# Reading an antibody interface on a rhodanese domain

One glutamate, on a helix of the target, meets three antibody side chains at once: an arginine, an isoleucine and a phenylalanine. The target is a rhodanese domain-containing protein from Cylindrotheca closterium, and the binder is an antibody Fv. All structures and binding outcomes here are computed predictions, and none is measured in an assay.

Target: MPFASIEDIKTSLENPNTVILDVRTTPEIRMSGKIEVEGHKWYQCACGPFSRDLRLNTDAWDKNAGVIVHCRSGHRSSAAKKILEGRGFENVLDGGGYSKLKKSLGLSEK

Starting design: VH: EVQLQQSGAELVKPGASVKLSCTASGFPRTRNIYHWVKQRPEQGLEWIGRIFTKFDHIKYDPKFQGKATITADTSSNAAYLQLSSLTSEDTAVYFCARGSQSLEYWGQGTLVTVSS VL: DIVLTQSPASLAVSLGQRATISCRASESSPSYYHNYLHWYQQKPGQPPKLLIYRTSKLQSGIPTRFSGSGSRTDFTLTINPVEADDVATYYCQQTYNSIWAFGGGTKLEIK

Predicted structure:
Amino acid sequence: MPFASIEDIKTSLENPNTVILDVRTTPEIRMSGKIEVEGHKWYQCACGPFSRDLRLNTDAWDKNAGVIVHCRSGHRSSAAKKILEGRGFENVLDGGGYSKLKKSLGLSEK
Amino acid sequence: EVQLQQSGAELVKPGASVKLSCTASGFPRTRNIYHWVKQRPEQGLEWIGRIFTKFDHIKYDPKFQGKATITADTSSNAAYLQLSSLTSEDTAVYFCARGSQSLEYWGQGTLVTVSS
Amino acid sequence: DIVLTQSPASLAVSLGQRATISCRASESSPSYYHNYLHWYQQKPGQPPKLLIYRTSKLQSGIPTRFSGSGSRTDFTLTINPVEADDVATYYCQQTYNSIWAFGGGTKLEIK
Repeated sequence: MPFASIEDIKTSLENPNTVILDVRTTPEIRMSGKIEVEGHKWYQCACGPFSRDLRLNTDAWDKNAGVIVHCRSGHRSSAAKKILEGRGFENVLDGGGYSKLKKSLGLSEK
Repeated sequence: EVQLQQSGAELVKPGASVKLSCTASGFPRTRNIYHWVKQRPEQGLEWIGRIFTKFDHIKYDPKFQGKATITADTSSNAAYLQLSSLTSEDTAVYFCARGSQSLEYWGQGTLVTVSS
Repeated sequence: DIVLTQSPASLAVSLGQRATISCRASESSPSYYHNYLHWYQQKPGQPPKLLIYRTSKLQSGIPTRFSGSGSRTDFTLTINPVEADDVATYYCQQTYNSIWAFGGGTKLEIK
């Protein structure tokens, strides 16, 4: 239930196949920007806190690499994590909310 | 061309410290994960630890906690291994290597000899 | 703590024959552990060289007579046919945990 530690997130990012999944809406991303880490693919798929599926094809993703999921405040990312675990991903990290995750990774530039 | 160039051999006394360097050239700047590996004469390989320079994220094998200190300098594209309180057990070749899932690139190794 | 046990410690094989080197992990892992098991070759006076990564994937520039297989706790490096240039020590390595580990090594000789 708790968000992944920054230590675990940084460890996951050592694997170049780890992806970042933003489950916020397009307008939210337009307003805030996105968390992009050089060398890692970035995906977006909006979902709600009670979503039971993601409208995102993940069949080509490396199921042994990490998936770092985040949203605005952490509720939607929890739902997305459960969905991805149901698809066989064993290294899904709930990164919580956008602003705190960005700051923790040292990406807080104006 | 990708290259890892290590500093030269060291002859040191017990109780001293030594700092080894590893300089990378020809690598993409986006994924700098340096590893250090110890090999004593006629012995196997021991992983010491790694640094992911992008996040200054460092991990050590517990055997080397307090013995080894790994640092990096992104401006010079280099990583360093400092060994403290040297004993004869520290006599070895020390390799630097780079890789995120496996060790794809290796330096030539640096021999450290600890003798009284 | 994952310990990798290689067997045999040394192996003598005739030119042209098959060499088989085993690596066993002390702890089982999920079905994806094969993605974190790698093999290296080291000739005297040289740094190690990556041969096989993720159990079975051949590193660029490595001859196809090298192959890897295995799952869970039991992994194998196969050299077929063995050539004189293959005289070396071979190491397996796991990178599943944040603390990486090498096997003890297997020395290959030509008899």

That glutamate is E14. The site also takes in its helical neighbours E7, K10, T11 and L13, the helical L105, and loop residues including N15, P16, V37, E38, H40, D62, N64, E90 and N91.

Binder residues are labelled heavy or light, and unlabelled residues belong to the target. Numbering runs sequentially along each chain, without an antibody numbering scheme. Each variant is made from the current lead, initially the starting design, and compared with it.

## Variant 1: heavy F55->Y + heavy S100->N

Heavy F55, in CDR-H2, rests against K10, L13, V37 and L105. Heavy S100, in CDR-H3, grazes E14 and P16. Is the effect on affinity positive, negative, or null?

Prediction: Strongly negative. The variant has no reliable pose, so its contacts are unknown. A hydroxyl may suit the greasy patch poorly, though the larger asparagine could also be responsible.

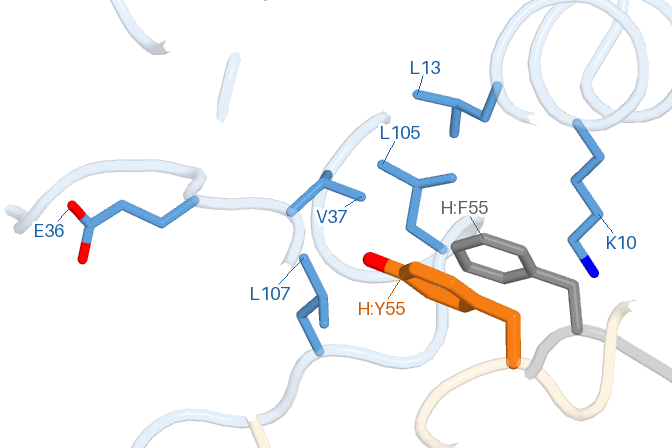
Heavy F55->Y near K10, L13, V37 and L105, with the old side chain gray, the new one orange and the target's residues blue. Here and below, any dashes link polar atoms that lie close in one sampled model; the description keeps to bonds found in a majority of the models.

## Variant 2: heavy K54->F + heavy F55->P + light Y32->Q

Heavy K54 brushes V37 and E38, heavy F55 covers the hydrophobic patch, and light Y32, in CDR-L1, leans on E90. Assume these changes are introduced. Is binding predicted to drop?

Prediction: Yes, it drops, and the placement becomes uncertain. Proline removes the ring from the patch and constrains the backbone, a plausible cause among the three.

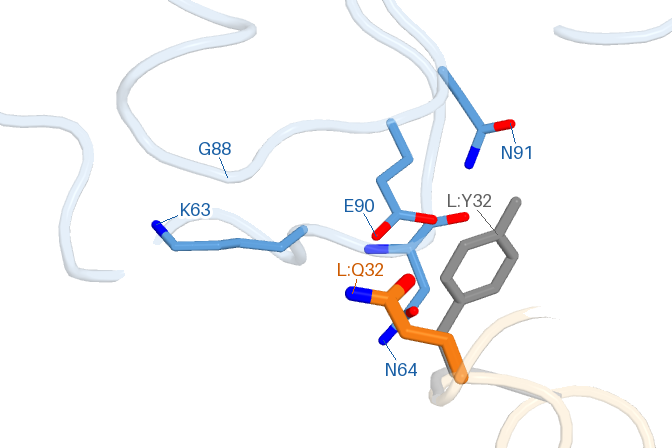
Light Y32->Q near N64, E90 and N91, with the variant overlaid on the earlier pose.

## Variant 3: heavy I33->N + heavy F52->L

Heavy I33, in CDR-H1, lies against E14, and heavy F52 against L13 and E14. Can this pair be regarded as beneficial for engaging the target?

Prediction: No, it is highly detrimental. No dependable pose emerges. Both changes reduce the nonpolar surface around E14, which probably loosens the fit against the helix.

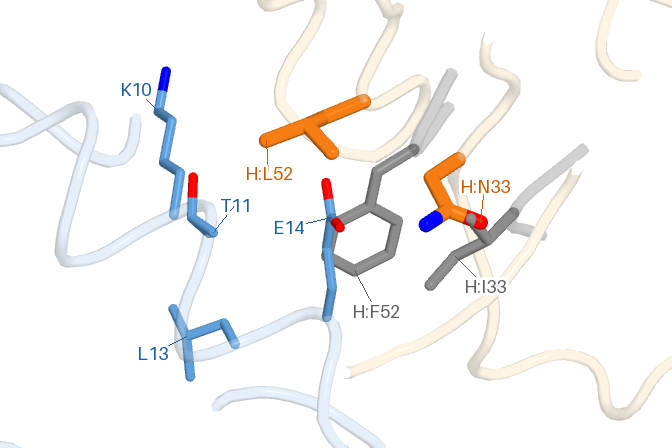
Heavy I33->N + heavy F52->L beside L13 and E14.

## Variant 4: heavy H57->F + light Y32->F + light Y36->D

Heavy H57 hydrogen-bonds to E7 and touches K10 and T11. Light Y32 contacts E90, and light Y36 bonds to the N64 backbone. Does affinity rise, fall, or hold?

Prediction: It falls, leaving the pose unresolved. Phenylalanine cannot reproduce the bond to E7, and aspartate brings negative charge toward an already acidic site. Either could matter.

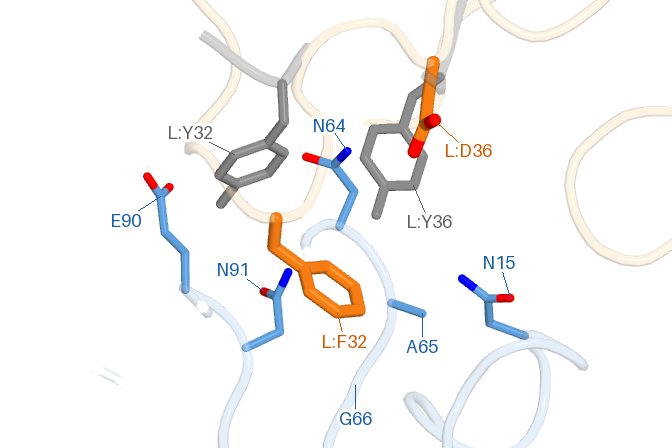
Light Y32->F + light Y36->D near N15, N64 and E90, with the variant overlaid on the earlier pose.

## Variant 5: heavy F52->Y + heavy S100->E + light Y36->E

Heavy F52 meets L13 and E14, heavy S100 skims E14 and P16, and light Y36 bonds to N64. Suppose all three change. Is weaker binding expected?

Prediction: Yes, it weakens. Without a trustworthy pose we can only infer why: two added carboxylates may be repelled by E14 and D62.

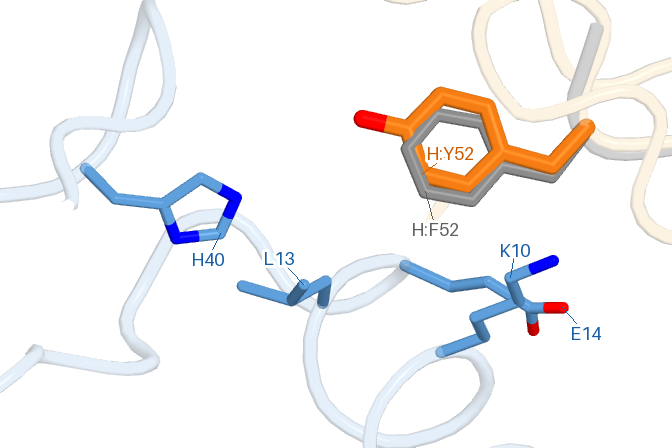
Heavy F52->Y near K10, L13, E14 and H40.

## Variant 6: heavy R50->H + heavy F55->N + heavy S100->D

Heavy R50 forms a salt bridge with E14, next to heavy S100, while heavy F55 sits on the hydrophobic patch. Do these changes help engagement?

Prediction: No, they hurt it badly, and no convincing pose remains. Histidine is shorter than arginine and mostly neutral, asparagine is polar, and aspartate may repel E14. All three are suspects.

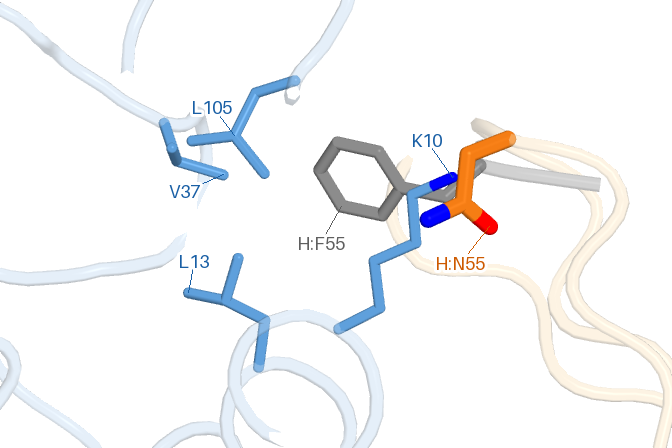
Heavy F55->N near K10, L13, V37 and L105, with the variant overlaid on the earlier pose.

## Variant 7: heavy K54->F + heavy S100->I

Both old residues make only glancing contact, heavy K54 with V37 and E38, heavy S100 with E14 and P16. Is the effect on affinity positive, negative, or null?

Prediction: Negative. The pose is uncertain, and such faint contacts do not explain the loss. Every larger replacement for heavy S100 has accompanied a decline, so space there may be tight.

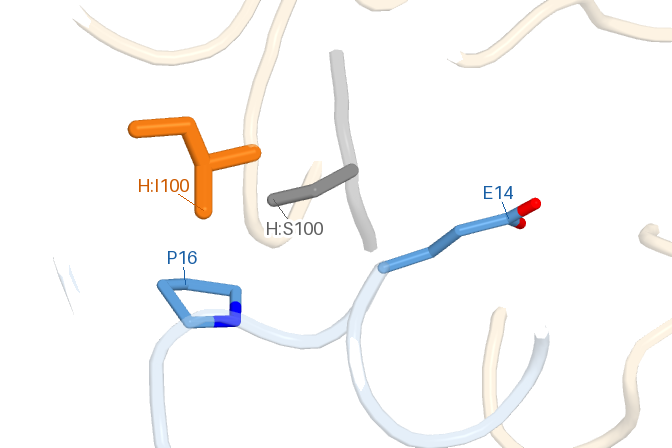
Heavy S100->I beside E14 and P16.

## Variant 8: heavy T30->K + light W100->R

Heavy T30, in CDR-H1, touches E38. Light W100, in CDR-L3, has no consistent target contact. Assume both change. Is binding predicted to drop?

Prediction: No, it rises, and this variant becomes the current lead. Light R100 adds a salt bridge to E14, while heavy K30 still touches E38. The bridge is the likelier explanation, although both changes add positive charge near glutamates and neither is tested alone.

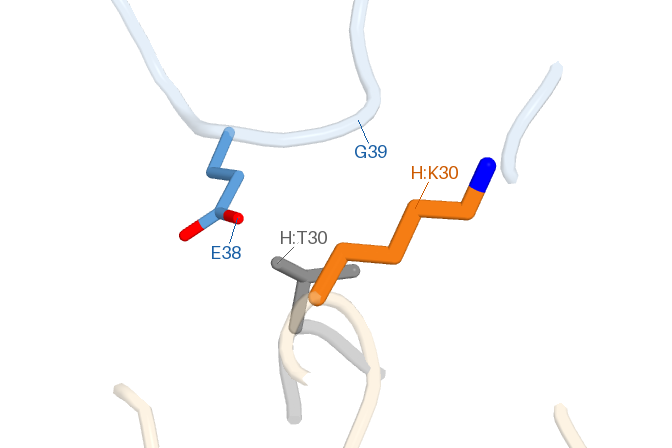
Heavy T30->K beside E38 and G39.

## Variant 9: heavy F55->I + heavy K59->P + light N35->S

In the current lead, heavy F55 covers its patch and bonds through its backbone to K10. Heavy K59 forms a salt bridge with E7, and light N35 grazes N64. Can this set be regarded as beneficial?

Prediction: No, it is very detrimental, with no settled pose. Isoleucine is hydrophobic but may not fill the ring's space, and proline removes a charged partner for E7.

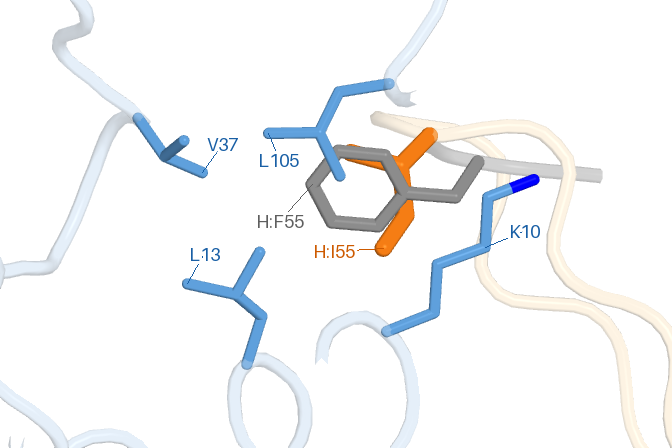
Heavy F55->I near K10, L13, V37 and L105.

## Variant 10: light S31->Y + light Y32->F

Light S31 hydrogen-bonds to E90, and light Y32 now lies against N64 and N91. Which way does affinity move, if at all?

Prediction: Sharply down. The variant cannot be placed reliably. Tyrosine may be too bulky for the serine's spot, and phenylalanine loses a hydroxyl beside a polar surface.

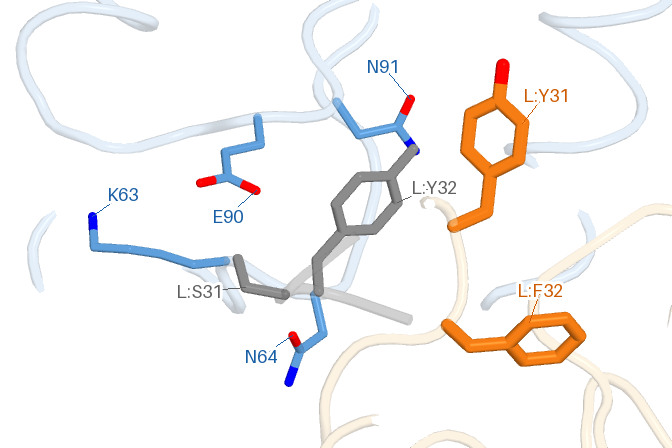
Light S31->Y + light Y32->F near N64, E90 and N91, with the variant overlaid on the earlier pose.

## Variant 11: heavy I33->V + heavy H57->F

Heavy I33 contacts E14. Heavy H57 bonds to E7 and rests on E7 and K10. Suppose both change. Is binding expected to weaken?

Prediction: Yes, greatly, and the pose is in doubt. These changes look modest, but valine offers E14 less surface, and phenylalanine offers E7 no hydrogen-bond donor.

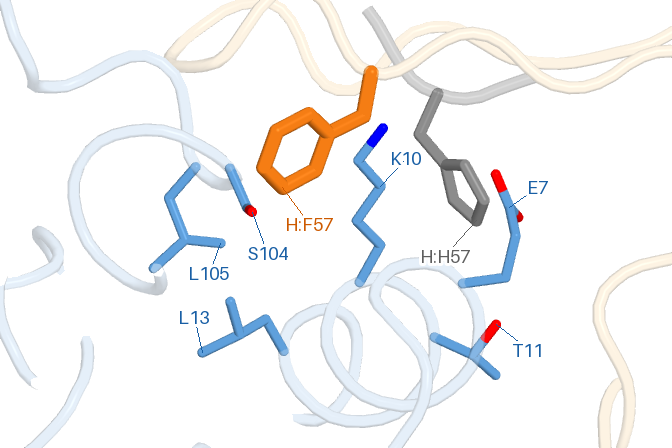
Heavy H57->F near E7, K10 and T11.

## Variant 12: heavy H57->F + light Y32->P

Heavy H57 engages E7 and K10, and light Y32 engages N64 and N91. Is this pair good for engagement?

Prediction: No, it is severely detrimental, again without a credible pose. Heavy H57->F has now lost with different partners each time, suggesting that the polar ring matters. Proline may also distort CDR-L1.

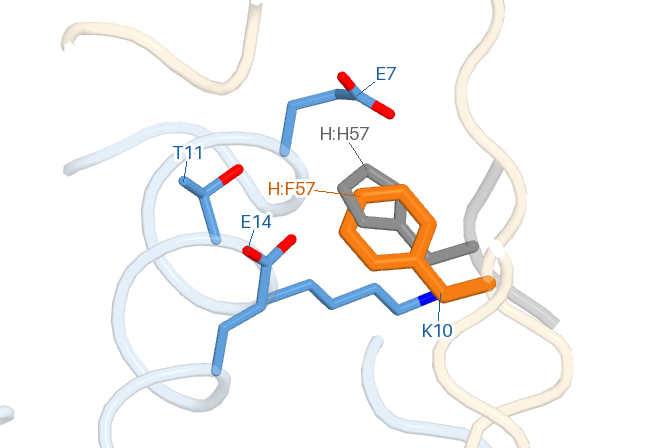
Heavy H57->F near E7, K10, T11 and E14.

## Variant 13: light Y32->W + light S98->R

Light Y32 touches N64 and N91, while light S98, in CDR-L3, hydrogen-bonds to E14. Is the effect on affinity positive, negative, or null?

Prediction: Negative. Light W32 lies against N64 and E90, but light R98 finds no lasting contact. With heavy R50 and light R100 already serving E14, another arginine may have no room.

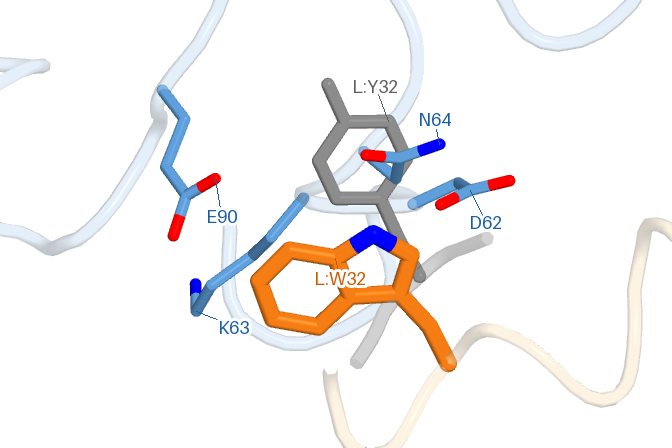
Light Y32->W near N64 and E90, with the earlier binder overlaid on the new pose.

## Variant 14: light Y32->N + light T95->N + light S98->G

Light Y32 meets N64 and N91, light T95 in CDR-L3 has no regular contact, and light S98 bonds to E14. Assume all three change. Is binding predicted to drop?

Prediction: No, it rises, and all three carry into the current lead. Light N32 only brushes E90, light N95 brushes E14, and light G98 brushes T11 and E14. These contacts do not explain the gain. Smaller residues at light 32 and 98 may let the loops settle better.

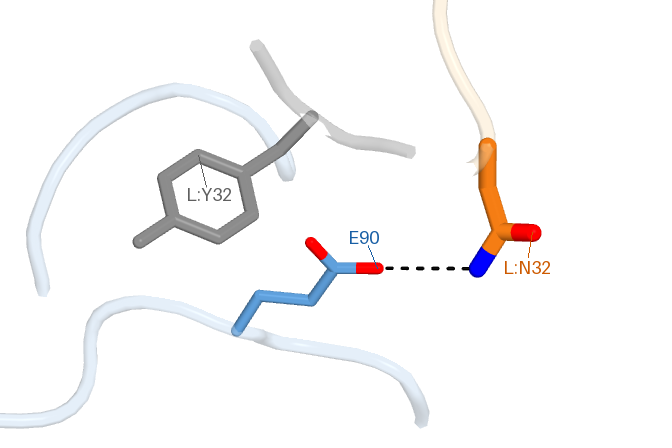
Light Y32->N near E90, with the earlier binder overlaid on the new pose.

## Variant 15: heavy K54->L + heavy I58->T + heavy Q101->L

Heavy K54 grazes V37, and heavy I58 has no stable target contact. Heavy Q101, in CDR-H3, touches N15 and bonds to its backbone. Can this set be regarded as beneficial?

Prediction: Yes, it is beneficial and becomes the current lead. Heavy L101 gives up the hydrogen bond but lies against both E14 and N15. Heavy L54 skims V37 and E38, and heavy T58 stays out of contact. Broader packing by heavy L101 is a plausible, unisolated cause.

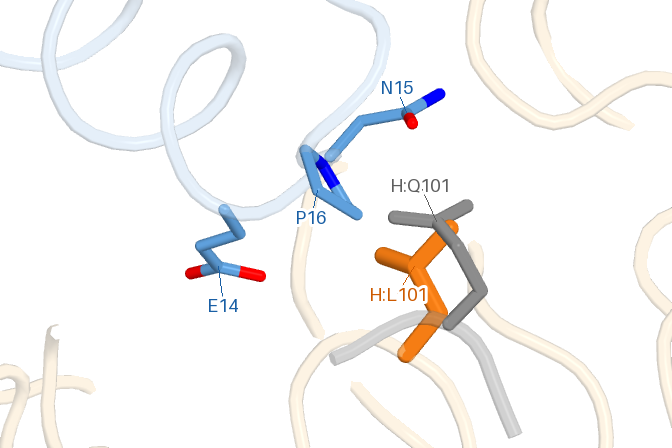
Heavy Q101->L beside E14, N15 and P16.

## Variant 16: light S31->G + light K57->N

Light S31 now hydrogen-bonds to N91, while light K57, in CDR-L2, makes no persistent contact. Does affinity rise, fall, or hold?

Prediction: It roughly holds, and the current lead is kept. Light G31 just reaches E90, and light N57 remains uninvolved. Heavy R31 gains packing and a hydrogen bond to the backbone at E38, perhaps offsetting the lost bond.

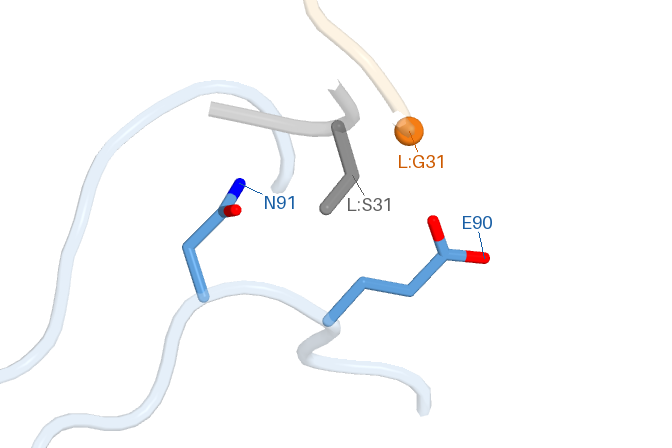
Light S31->G near E90 and N91.

## Variant 17: heavy R31->K + heavy F52->P + light Y36->E

Heavy R31 bonds to H40 and the L13 backbone, and rests on P16 and H40. Heavy F52 covers L13 and E14. Light Y36 bonds to N15 and D62 and touches N15 and N64. Suppose all three change. Is weaker binding expected?

Prediction: Yes, much weaker. Heavy K31 keeps both hydrogen bonds and shifts its packing to E38, but heavy P52 loses contact and light E36 scarcely reaches N15. The bonds from light R54 to D62 and heavy K59 to T11 also disappear. Despite new contacts from light S31 and light N32, losing both aromatic rings probably dominates.

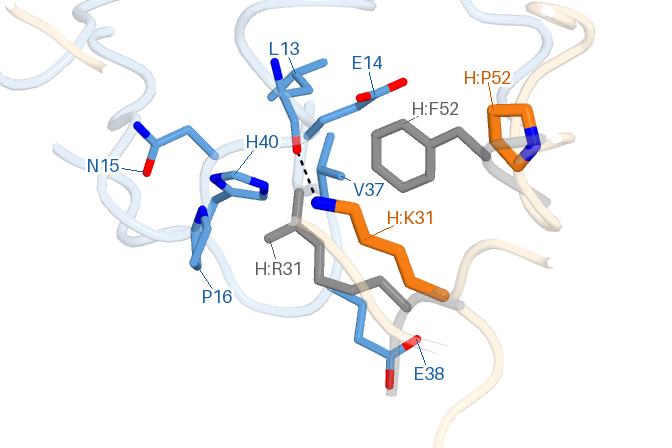
Heavy R31->K + heavy F52->P near L13, E14, P16, E38 and H40.

## Variant 18: heavy R50->G + light N32->T + light G98->Q

Heavy R50 bridges to E14. Light N32 grazes N64, and light G98 grazes T11 and E14. Do these changes help engagement?

Prediction: No, they are strongly detrimental. Light T32 touches E90 and bonds to N91, and light Q98 touches T11 and bonds to D8. However, heavy G50 leaves E14, and heavy K59 loses its bond to T11. The new contacts apparently cannot repay the missing salt bridge.

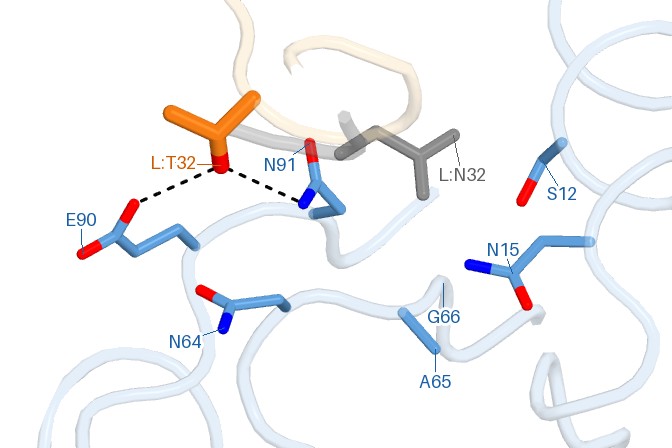
Light N32->T near N64, E90 and N91.

## What this target wants

The best design is variant 15, with a confidently modelled interface and predicted binding far better than at the start. It carries heavy T30->K + heavy K54->L + heavy I58->T + heavy Q101->L, together with light Y32->N + light T95->N + light S98->G + light W100->R.

Final design: VH: EVQLQQSGAELVKPGASVKLSCTASGFPRKRNIYHWVKQRPEQGLEWIGRIFTLFDHTKYDPKFQGKATITADTSSNAAYLQLSSLTSEDTAVYFCARGSLSLEYWGQGTLVTVSS VL: DIVLTQSPASLAVSLGQRATISCRASESSPSNYHNYLHWYQQKPGQPPKLLIYRTSKLQSGIPTRFSGSGSRTDFTLTINPVEADDVATYYCQQNYNGIRAFGGGTKLEIK

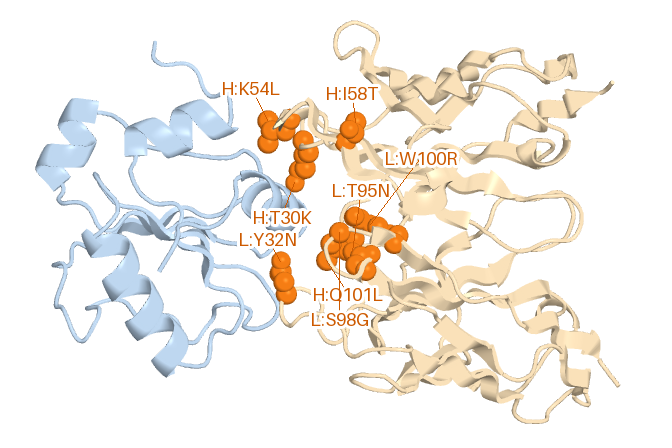
The whole final complex, with the target pale blue, the binder pale orange and the changed side chains as orange spheres.

Because changes always come in groups, preferences at single positions are inferences. The predictions favor surrounding E14 with arginines at heavy 50 and light 100, and with nonpolar packing from heavy I33, heavy F52 and heavy L101. They favor phenylalanine at heavy 55, over K10, L13, V37 and L105.

Around this core, they favor polar partners: heavy H57 for E7, heavy K59 for T11, heavy R31 for H40 and the L13 backbone, light Y36 for N15 and D62, and light R54 for D62. Small residues appear to suit heavy 100, light 31 and light 98, and light 32 does not need a ring.

The predictions argue against new acidic side chains at heavy 100 or light 36, prolines in the contact loops, phenylalanine at heavy 57, and trading the core salt bridges or aromatic packing for extra contacts at the rim.